The target is the Holliday junction resolvase RuvX from an unclassified Mycoplasma; the sequence shown may be one domain of it. The binder is a minibinder of 73 residues.

Target sequence: MSRGFSFIKVLTERTRVRYNSDDMRKVGLDIGSKTCGVAVSDIFNLTAQGVANLIYPEKDWLNLVNQIEQVTSEYQFDTFVIGYPRFPSGDKPTNARRIDQILPLLKKRFKKVKFVLMDEHRTTKKAAQIMQQAGLSQQKQKMLKDQIAAQIILDDYLTSSL

Starting binder sequence: MSEEEREALKRRLLAMADAEEAMYMAKLRSKYRAMMRRARSPSRRRRIRRKKRRKRAYIESIFRLIRRLVRSM

Co-folded model of the target and the binder:
Amino acid sequence: MSRGFSFIKVLTERTRVRYNSDDMRKVGLDIGSKTCGVAVSDIFNLTAQGVANLIYPEKDWLNLVNQIEQVTSEYQFDTFVIGYPRFPSGDKPTNARRIDQILPLLKKRFKKVKFVLMDEHRTTKKAAQIMQQAGLSQQKQKMLKDQIAAQIILDDYLTSSL
Amino acid sequence: MSEEEREALKRRLLAMADAEEAMYMAKLRSKYRAMMRRARSPSRRRRIRRKKRRKRAYIESIFRLIRRLVRSM
């Protein structure tokens, strides 16, 4: 049963890429100090699904870039959508400085990929509301928070890019 | 594989393709309903409807090709 669905999913993606190679998947990233949530859109860019919660040594950007490359290697995608926190005052929070440091390395590794920065503040609030409404335990929320945040970041991009 | 086993496999794969297409059509409806709730002008609503029609036709075309491939197995 699951093998037949895997075949149809692979066939669908190969057919879509052959039919229209200009509208590939998008990847969402929620980059924390020691973790990184990863989400991928479906092949028609309708919805986002969290796929990984990467753990990396703080400030070891090359390690994180390598892990992102590994986990995304099975997808054909053309865009990174990265959560980027902003304060109303325009001050640059610690997360913004982190992203500024890793972004050149990501761009060097992924030369054919477009980079989009999304306001993480709204997305983080949505993630918290979704997890609370789903009744997830505090332990499960902690385990999934970056993955869910990445999913919400990407979903917000997909619905706003009309 | 026997001829009968191959035909049974084809029927199962076609049913799975139908289910997969239905799932994407549900996702399409949900996404575009959310976009319509945010739209404030008739021109934006027309643009959203046009994009939905184009995306629906695209998905239909892809699954038409998939079914053709499965049937030719």

Every structure and every binding effect described here was computed; none was measured.

### Candidate 1: L13K/I66L

The predicted interaction between the target and the L13K/I66L variant suffered badly, so the starting design remained the parent. In that design, L13 on the binder's first helix packed against F7 and I8 of the target, while I66 on the second helix lay against L11 and T12. The variant gave no trustworthy placement on the target, so its new contacts cannot be read. Lysine brings a charge to a greasy surface, which may have hurt, but the two replacements were made together and neither can be blamed alone.

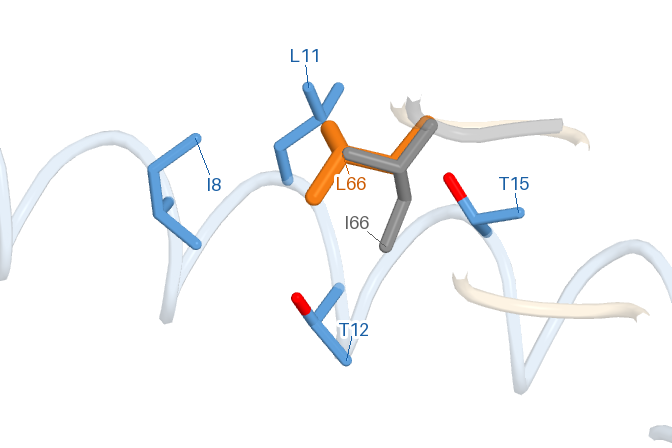
Close-up of I66L, with the variant laid onto the earlier design's pose: old side chain gray, new one orange, and target residues I8, L11, T12 and T15 blue. Throughout, dashed lines are the polar contacts of just the one model drawn; only those that persist from model to model count as bonds in the text.

### Candidate 2: L65N

I'd call L65N neutral for binding the target, as far as prediction can tell, and the parent was kept. L65, on the second helix, had packed against T15 of the target; N65 lay against Y19 instead. Elsewhere, the binder's M16 lost its contact with F5, and Y58 and S61 lost theirs with Y19. A likely reading is that this position contributed little, so that exchanging a greasy side chain for a polar one cost little.

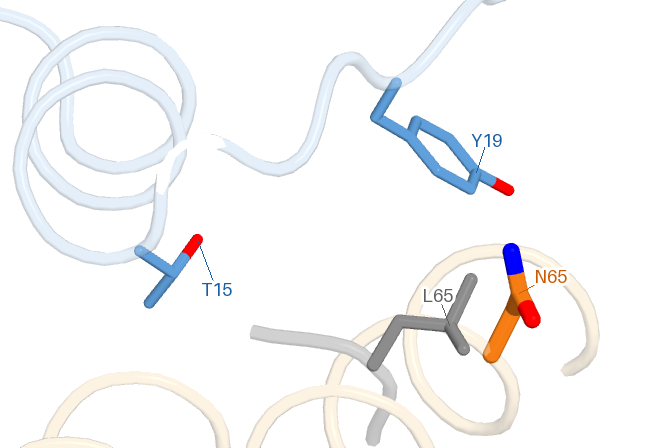
Close-up of L65N, with target residues T15 and Y19.

### Candidate 3: K27A/K55V

Benchmarked against the parent, the K27A/K55V variant ranked higher for predicted binding and became the new parent. K27, on the first helix, had hydrogen-bonded to T47 of the target and packed against it. K55, on the second, had formed a salt bridge with D23, hydrogen-bonded to the backbone of F44 and touched L46. After the replacements, A27 and V55 both rested on L46. The pose shifted: A17 gained F7, and E20 gained packing and a hydrogen bond with S6, while L13 lost I8, S61 lost Y19 and I66 lost L11. Uncharged side chains probably suit the greasy L46 better than lysines do, though the pair was not separated.

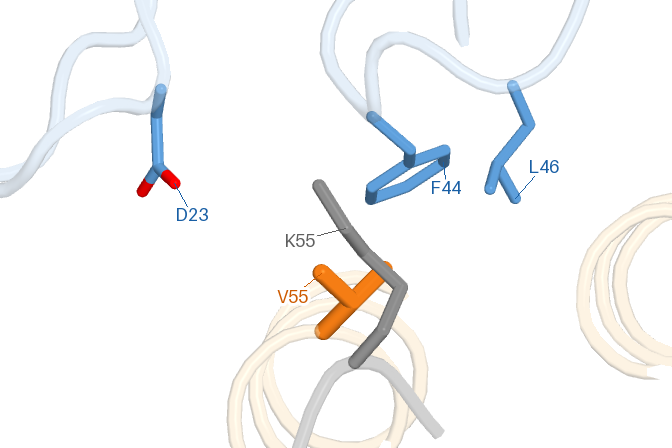
Close-up of K55V, with target residues D23, F44 and L46.

### Candidate 4: Y32F/F63I

With Y32F/F63I applied, contact with the target was expected to weaken, and the parent stayed in place. The direct contacts hardly showed why. Position 32, on the first helix, packed against the target's L46 both before and after, and position 63, on the second, kept its contact with I8. E20, I62 and I66 even gained contact with I8, while M35 lost L162. One possibility is that isoleucine, having no aromatic ring, filled the space at position 63 less well than phenylalanine, but Y32F changed at the same time.

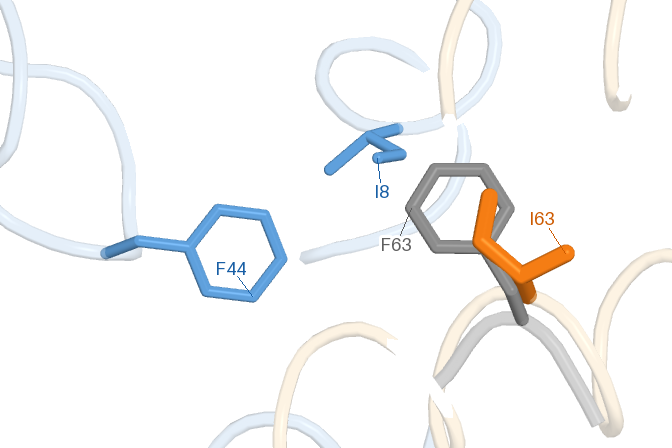
Close-up of F63I, with target residues I8 and F44.

### Candidate 5: R12M/I62T

The R12M/I62T variant was a keeper, predicted to bind the target better, and it became the new parent. R12, on the first helix, had no steady contact with the target, and neither did M12. On the second helix, I62 had packed against F44, and T62 still did. The only other change was that I66 regained contact with L11. Threonine's smaller, more polar side chain was evidently tolerated beside F44, but these contacts do not account for the gain, nor do they show which replacement produced it.

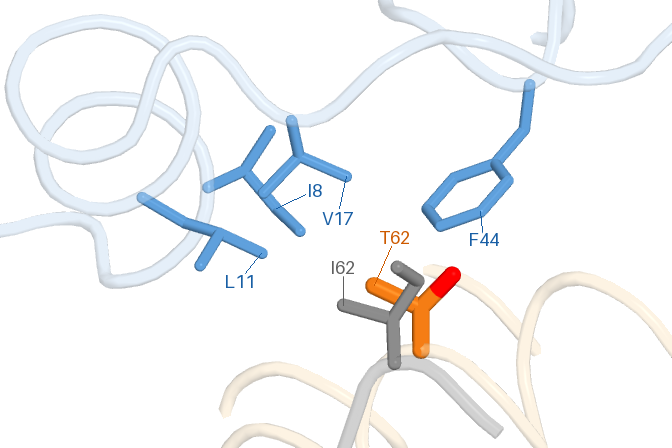
Close-up of I62T, with target residues I8, L11, V17 and F44.

### Candidate 6: K52M

Against the parent, K52M likely won on predicted binding, and it was carried forward as the new parent. Position 52, on the second helix, made no steady contact with the target as lysine or as methionine, so any benefit must have been indirect. Elsewhere, R38 gained a salt bridge with D156 of the target, while K51 lost one with D23 and M35 lost its packing on L162. With gains and losses this mixed, the contacts leave the improvement unexplained.

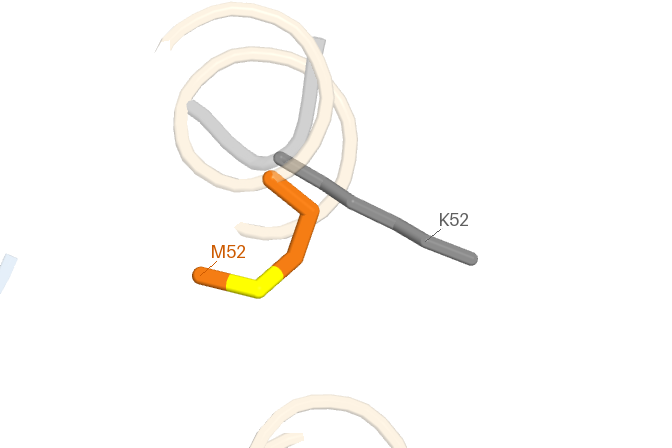
Close-up of K52M, where no target residue lies close enough to be drawn.

### Candidate 7: M16Q

The predicted interaction between the target and the M16Q variant suffered, and the parent was retained. M16, on the first helix, had packed against F5 and F7 of the target; Q16 met I8 instead. L13 and E20 also gained I8, and M35 gained L162. In exchange, A17 lost F7, and E20 lost both its packing on S6 and its hydrogen bond to the backbone of F7. Polar glutamine is probably a poorer partner than methionine for a pair of phenylalanines.

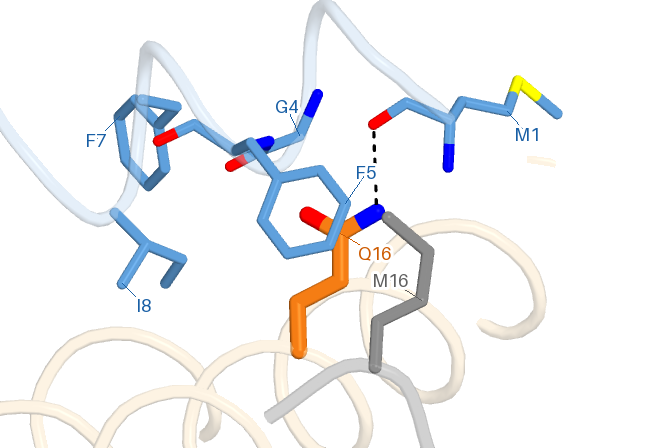
Close-up of M16Q, with target residues M1, G4, F5, F7 and I8.

### Candidate 8: K51N/R54K

I'd call K51N/R54K a loser for binding the target on the computed evidence, so the parent did not change. Both positions are on the second helix. K51 had packed against L162 of the target, whereas N51 sat against I43 and F44 in a different overall pose. Position 54 had no steady contact in either form. Asparagine is shorter than lysine and uncharged, which may have cost the hold on L162, but the changed pose and the paired replacement leave the cause open.

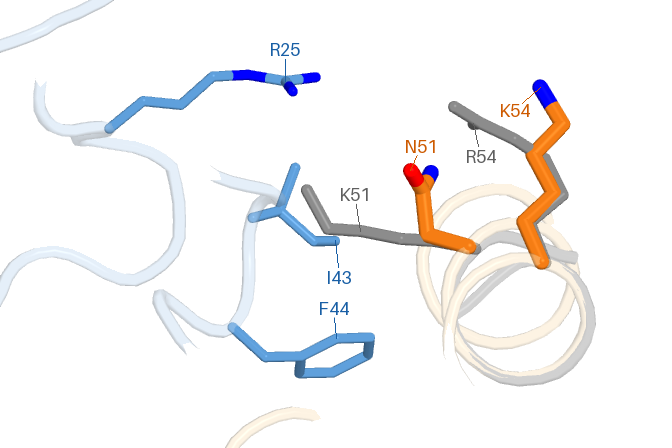
Close-up of K51N/R54K, with the old binder laid onto the new pose and target residues R25, I43 and F44.

### Candidate 9: R38M/Y58F

Benchmarked against the parent, the R38M/Y58F variant ranked far lower for predicted binding and was set aside. R38, on the first helix, had formed a salt bridge with D156 of the target and packed against T159, despite lying near the like-charged K126. M38 only grazed T159 and S160. On the second helix, F58 kept Y58's contact with F44 and added Y19 and I43. M35 gained L162, while R47 lost it. The likeliest cost was the salt bridge, since methionine has no charge to offer D156, although Y58F may have contributed.

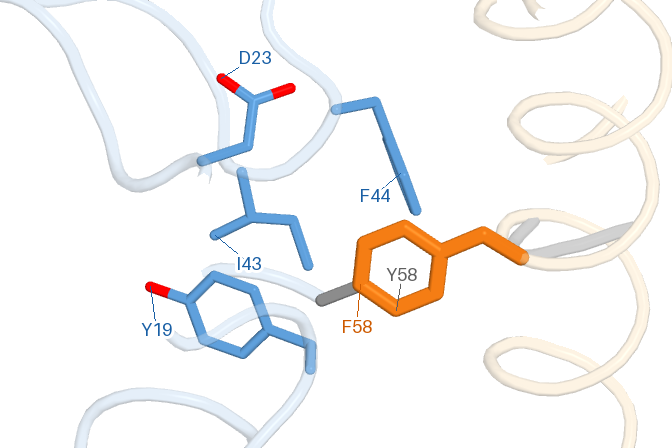
Close-up of Y58F, with target residues Y19, D23, I43 and F44.

### Candidate 10: A17K/I66Q

When A17K/I66Q was applied, contact with the target was predicted to weaken severely, and the parent stood. A17, on the first helix, had packed against F7 of the target, and I66, on the second, against F7 and L11. The variant had no reliable predicted pose, so nothing firm can be said about where K17 and Q66 went. Placing a charged and a polar side chain against such greasy residues is a plausible cause, shared between the two.

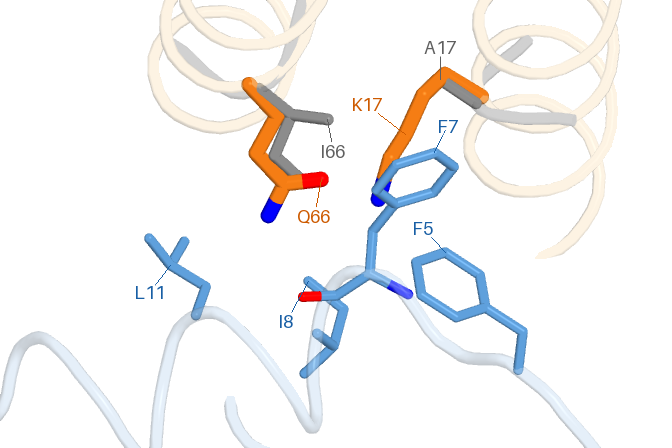
Close-up of I66Q/A17K, with the variant laid onto the earlier design's pose and target residues F5, F7, I8 and L11.

### Candidate 11: A17Y/R44S

The A17Y/R44S variant was a drop, predicted to bind the target far worse, and the parent was kept. A17 had packed against F7; Y17 packed against I8 and hydrogen-bonded to the backbone of G4. R44, on the second helix, had hydrogen-bonded to the backbone of S160 and packed against L162, but S44 had no steady contact. As the pose shifted, I66 gained I8 and L69 gained L11, while L13 lost F7, M16 lost F5 and E20 lost its hydrogen bond to S6. Tyrosine may simply be too large for alanine's place, though the loss of R44 could matter as well.

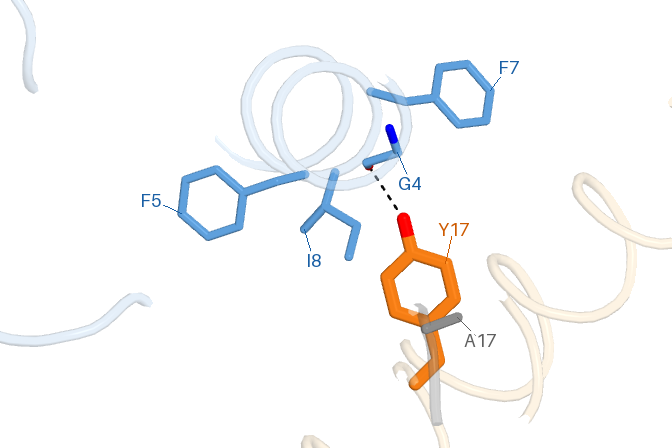
Close-up of A17Y, with target residues G4, F5, F7 and I8.

### Candidate 12: A17R/I48R

Against the parent, A17R/I48R likely lost on predicted binding by a wide margin, so the parent remained. A17's packing on F7 gave way to a faint contact between R17 and I8. Position 48, on the second helix, made only slight contact with L162 in either form. K31 and M35 gained L162, and K51 gained a hydrogen bond to the backbone of S161, but M16 lost F5 and E20 lost S6 altogether. A long, charged arginine was probably a poor substitute for alanine beside F7, with I48R's share unknown.

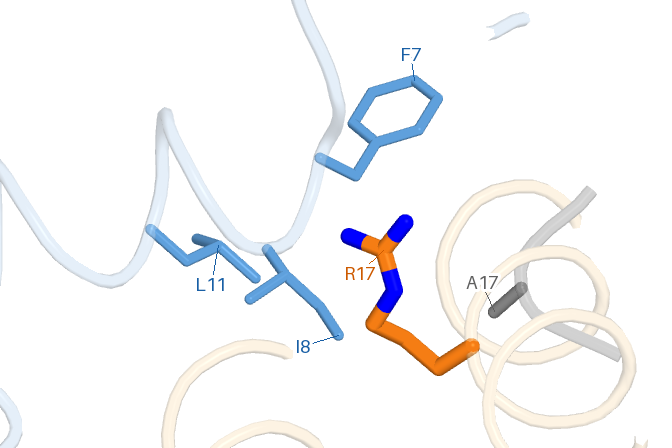
Close-up of A17R, with target residues F7, I8 and L11.

### Candidate 13: Y24M

The predicted interaction between the target and the Y24M variant suffered badly, and the parent was retained. Y24, on the first helix, had packed against I8, D42 and F44 of the target. M24 kept none of these and only brushed L46. The pose shifted too, with A17 losing F7 and E20 losing both its packing and its hydrogen bond with S6. As this was a single replacement, the loss can be assigned to it, probably because methionine lacks tyrosine's aromatic ring.

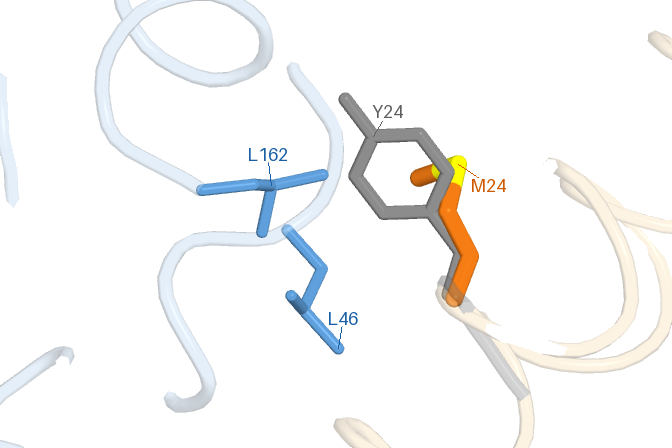
Close-up of Y24M, with the old binder laid onto the new pose and target residues L46 and L162.

### Candidate 14: A34S/M35E

I'd call A34S/M35E a clear loser for binding the target, going by the prediction, and the parent stayed. Both positions are on the first helix. A34 had made only a marginal contact with T159, which S34 lost. M35 had packed against T159, and E35 did so while also reaching L162. K31 gained a hydrogen bond to the backbone of L46, but A27 lost L46, and R38 lost both its salt bridge with D156 and its packing on T159. Glutamate's charge probably sits poorly beside L162, though the pair does not show which replacement did the harm.

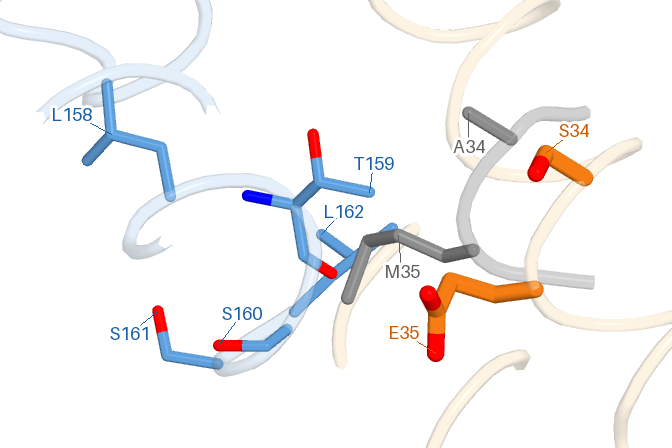
Close-up of M35E/A34S, with target residues L158, T159, S160, S161 and L162.

### Candidate 15: E20Q

Benchmarked against the parent, the E20Q variant ranked lower for predicted binding, leaving the parent in place. E20, on the first helix, had packed against S6 and F7 of the target and hydrogen-bonded to S6 and to the backbone of F7 and I8. Q20 packed against I8 and hydrogen-bonded to T12 instead. M16 gained G4, K31 a hydrogen bond to the backbone of L46, and T62 contact with T15; A17 lost F7, while Y24 and F63 lost I8. Glutamine is close to glutamate in size but has no charge, so the charge probably mattered to the original set of hydrogen bonds.

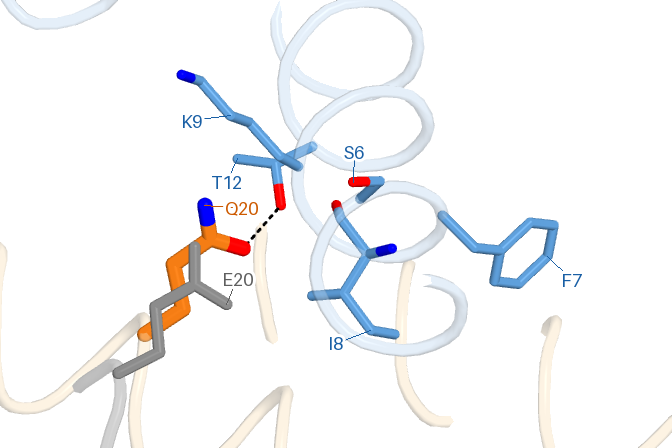
Close-up of E20Q, with target residues S6, F7, I8, K9 and T12.

### Candidate 16: A34S

When A34S was applied alone, contact with the target was predicted to weaken, and the parent was kept. Position 34 touched T159 only slightly, before and after. K31 gained a hydrogen bond to the backbone of L46 and M35 gained L162, but R38 lost its salt bridge with D156, which may be where the cost lay. The drop was smaller than for A34S/M35E, suggesting that M35E added harm of its own.

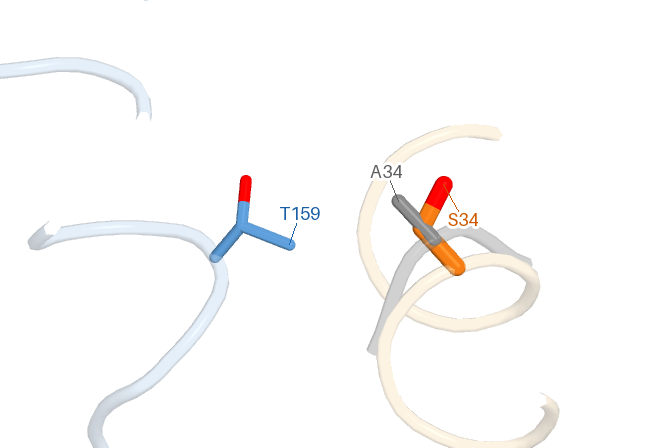
Close-up of A34S, with target residue T159.

### The best design

The best design was the K52M variant, which also carried K27A/K55V and R12M/I62T. It was predicted to bind far better than the starting design.

Final binder sequence: MSEEEREALKRMLLAMADAEEAMYMAALRSKYRAMMRRARSPSRRRRIRRKMRRVRAYIESTFRLIRRLVRSM

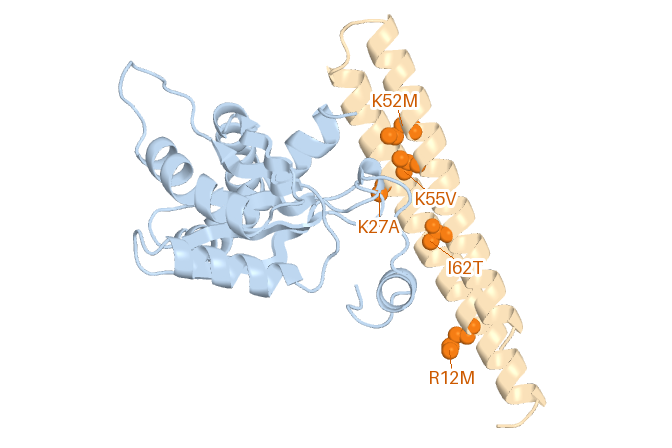
The whole final complex, with the target pale blue, the binder pale orange, and the side chains that differ from the starting design shown as orange spheres.

### What this target wants from a binder

The predictions favor a greasy surface on the binder facing F5, F7, I8 and L11 of the target. Methionine at 16 was preferred to glutamine, and alanine at 17 to lysine, tyrosine or arginine, although each test at 17 included a second replacement. Leucine at 13 and isoleucine at 66 fit the same picture, with the same caution. Position 24 wants tyrosine, against I8, D42 and F44, and position 20 wants glutamate, which hydrogen-bonds around S6 to I8.

Near L46, alanine at 27 and valine at 55 together outperformed two lysines. At the far end of the site, arginine at 38 appears useful for pairing with D156, and alanine at 34 was better left alone. Positions 62 and 65 accepted polar side chains, and K52M helped without touching the target.

What to avoid, on these predictions, is charge or bulk at position 17, polar side chains against the phenylalanines, and changes that cost the contacts with S6 or D156.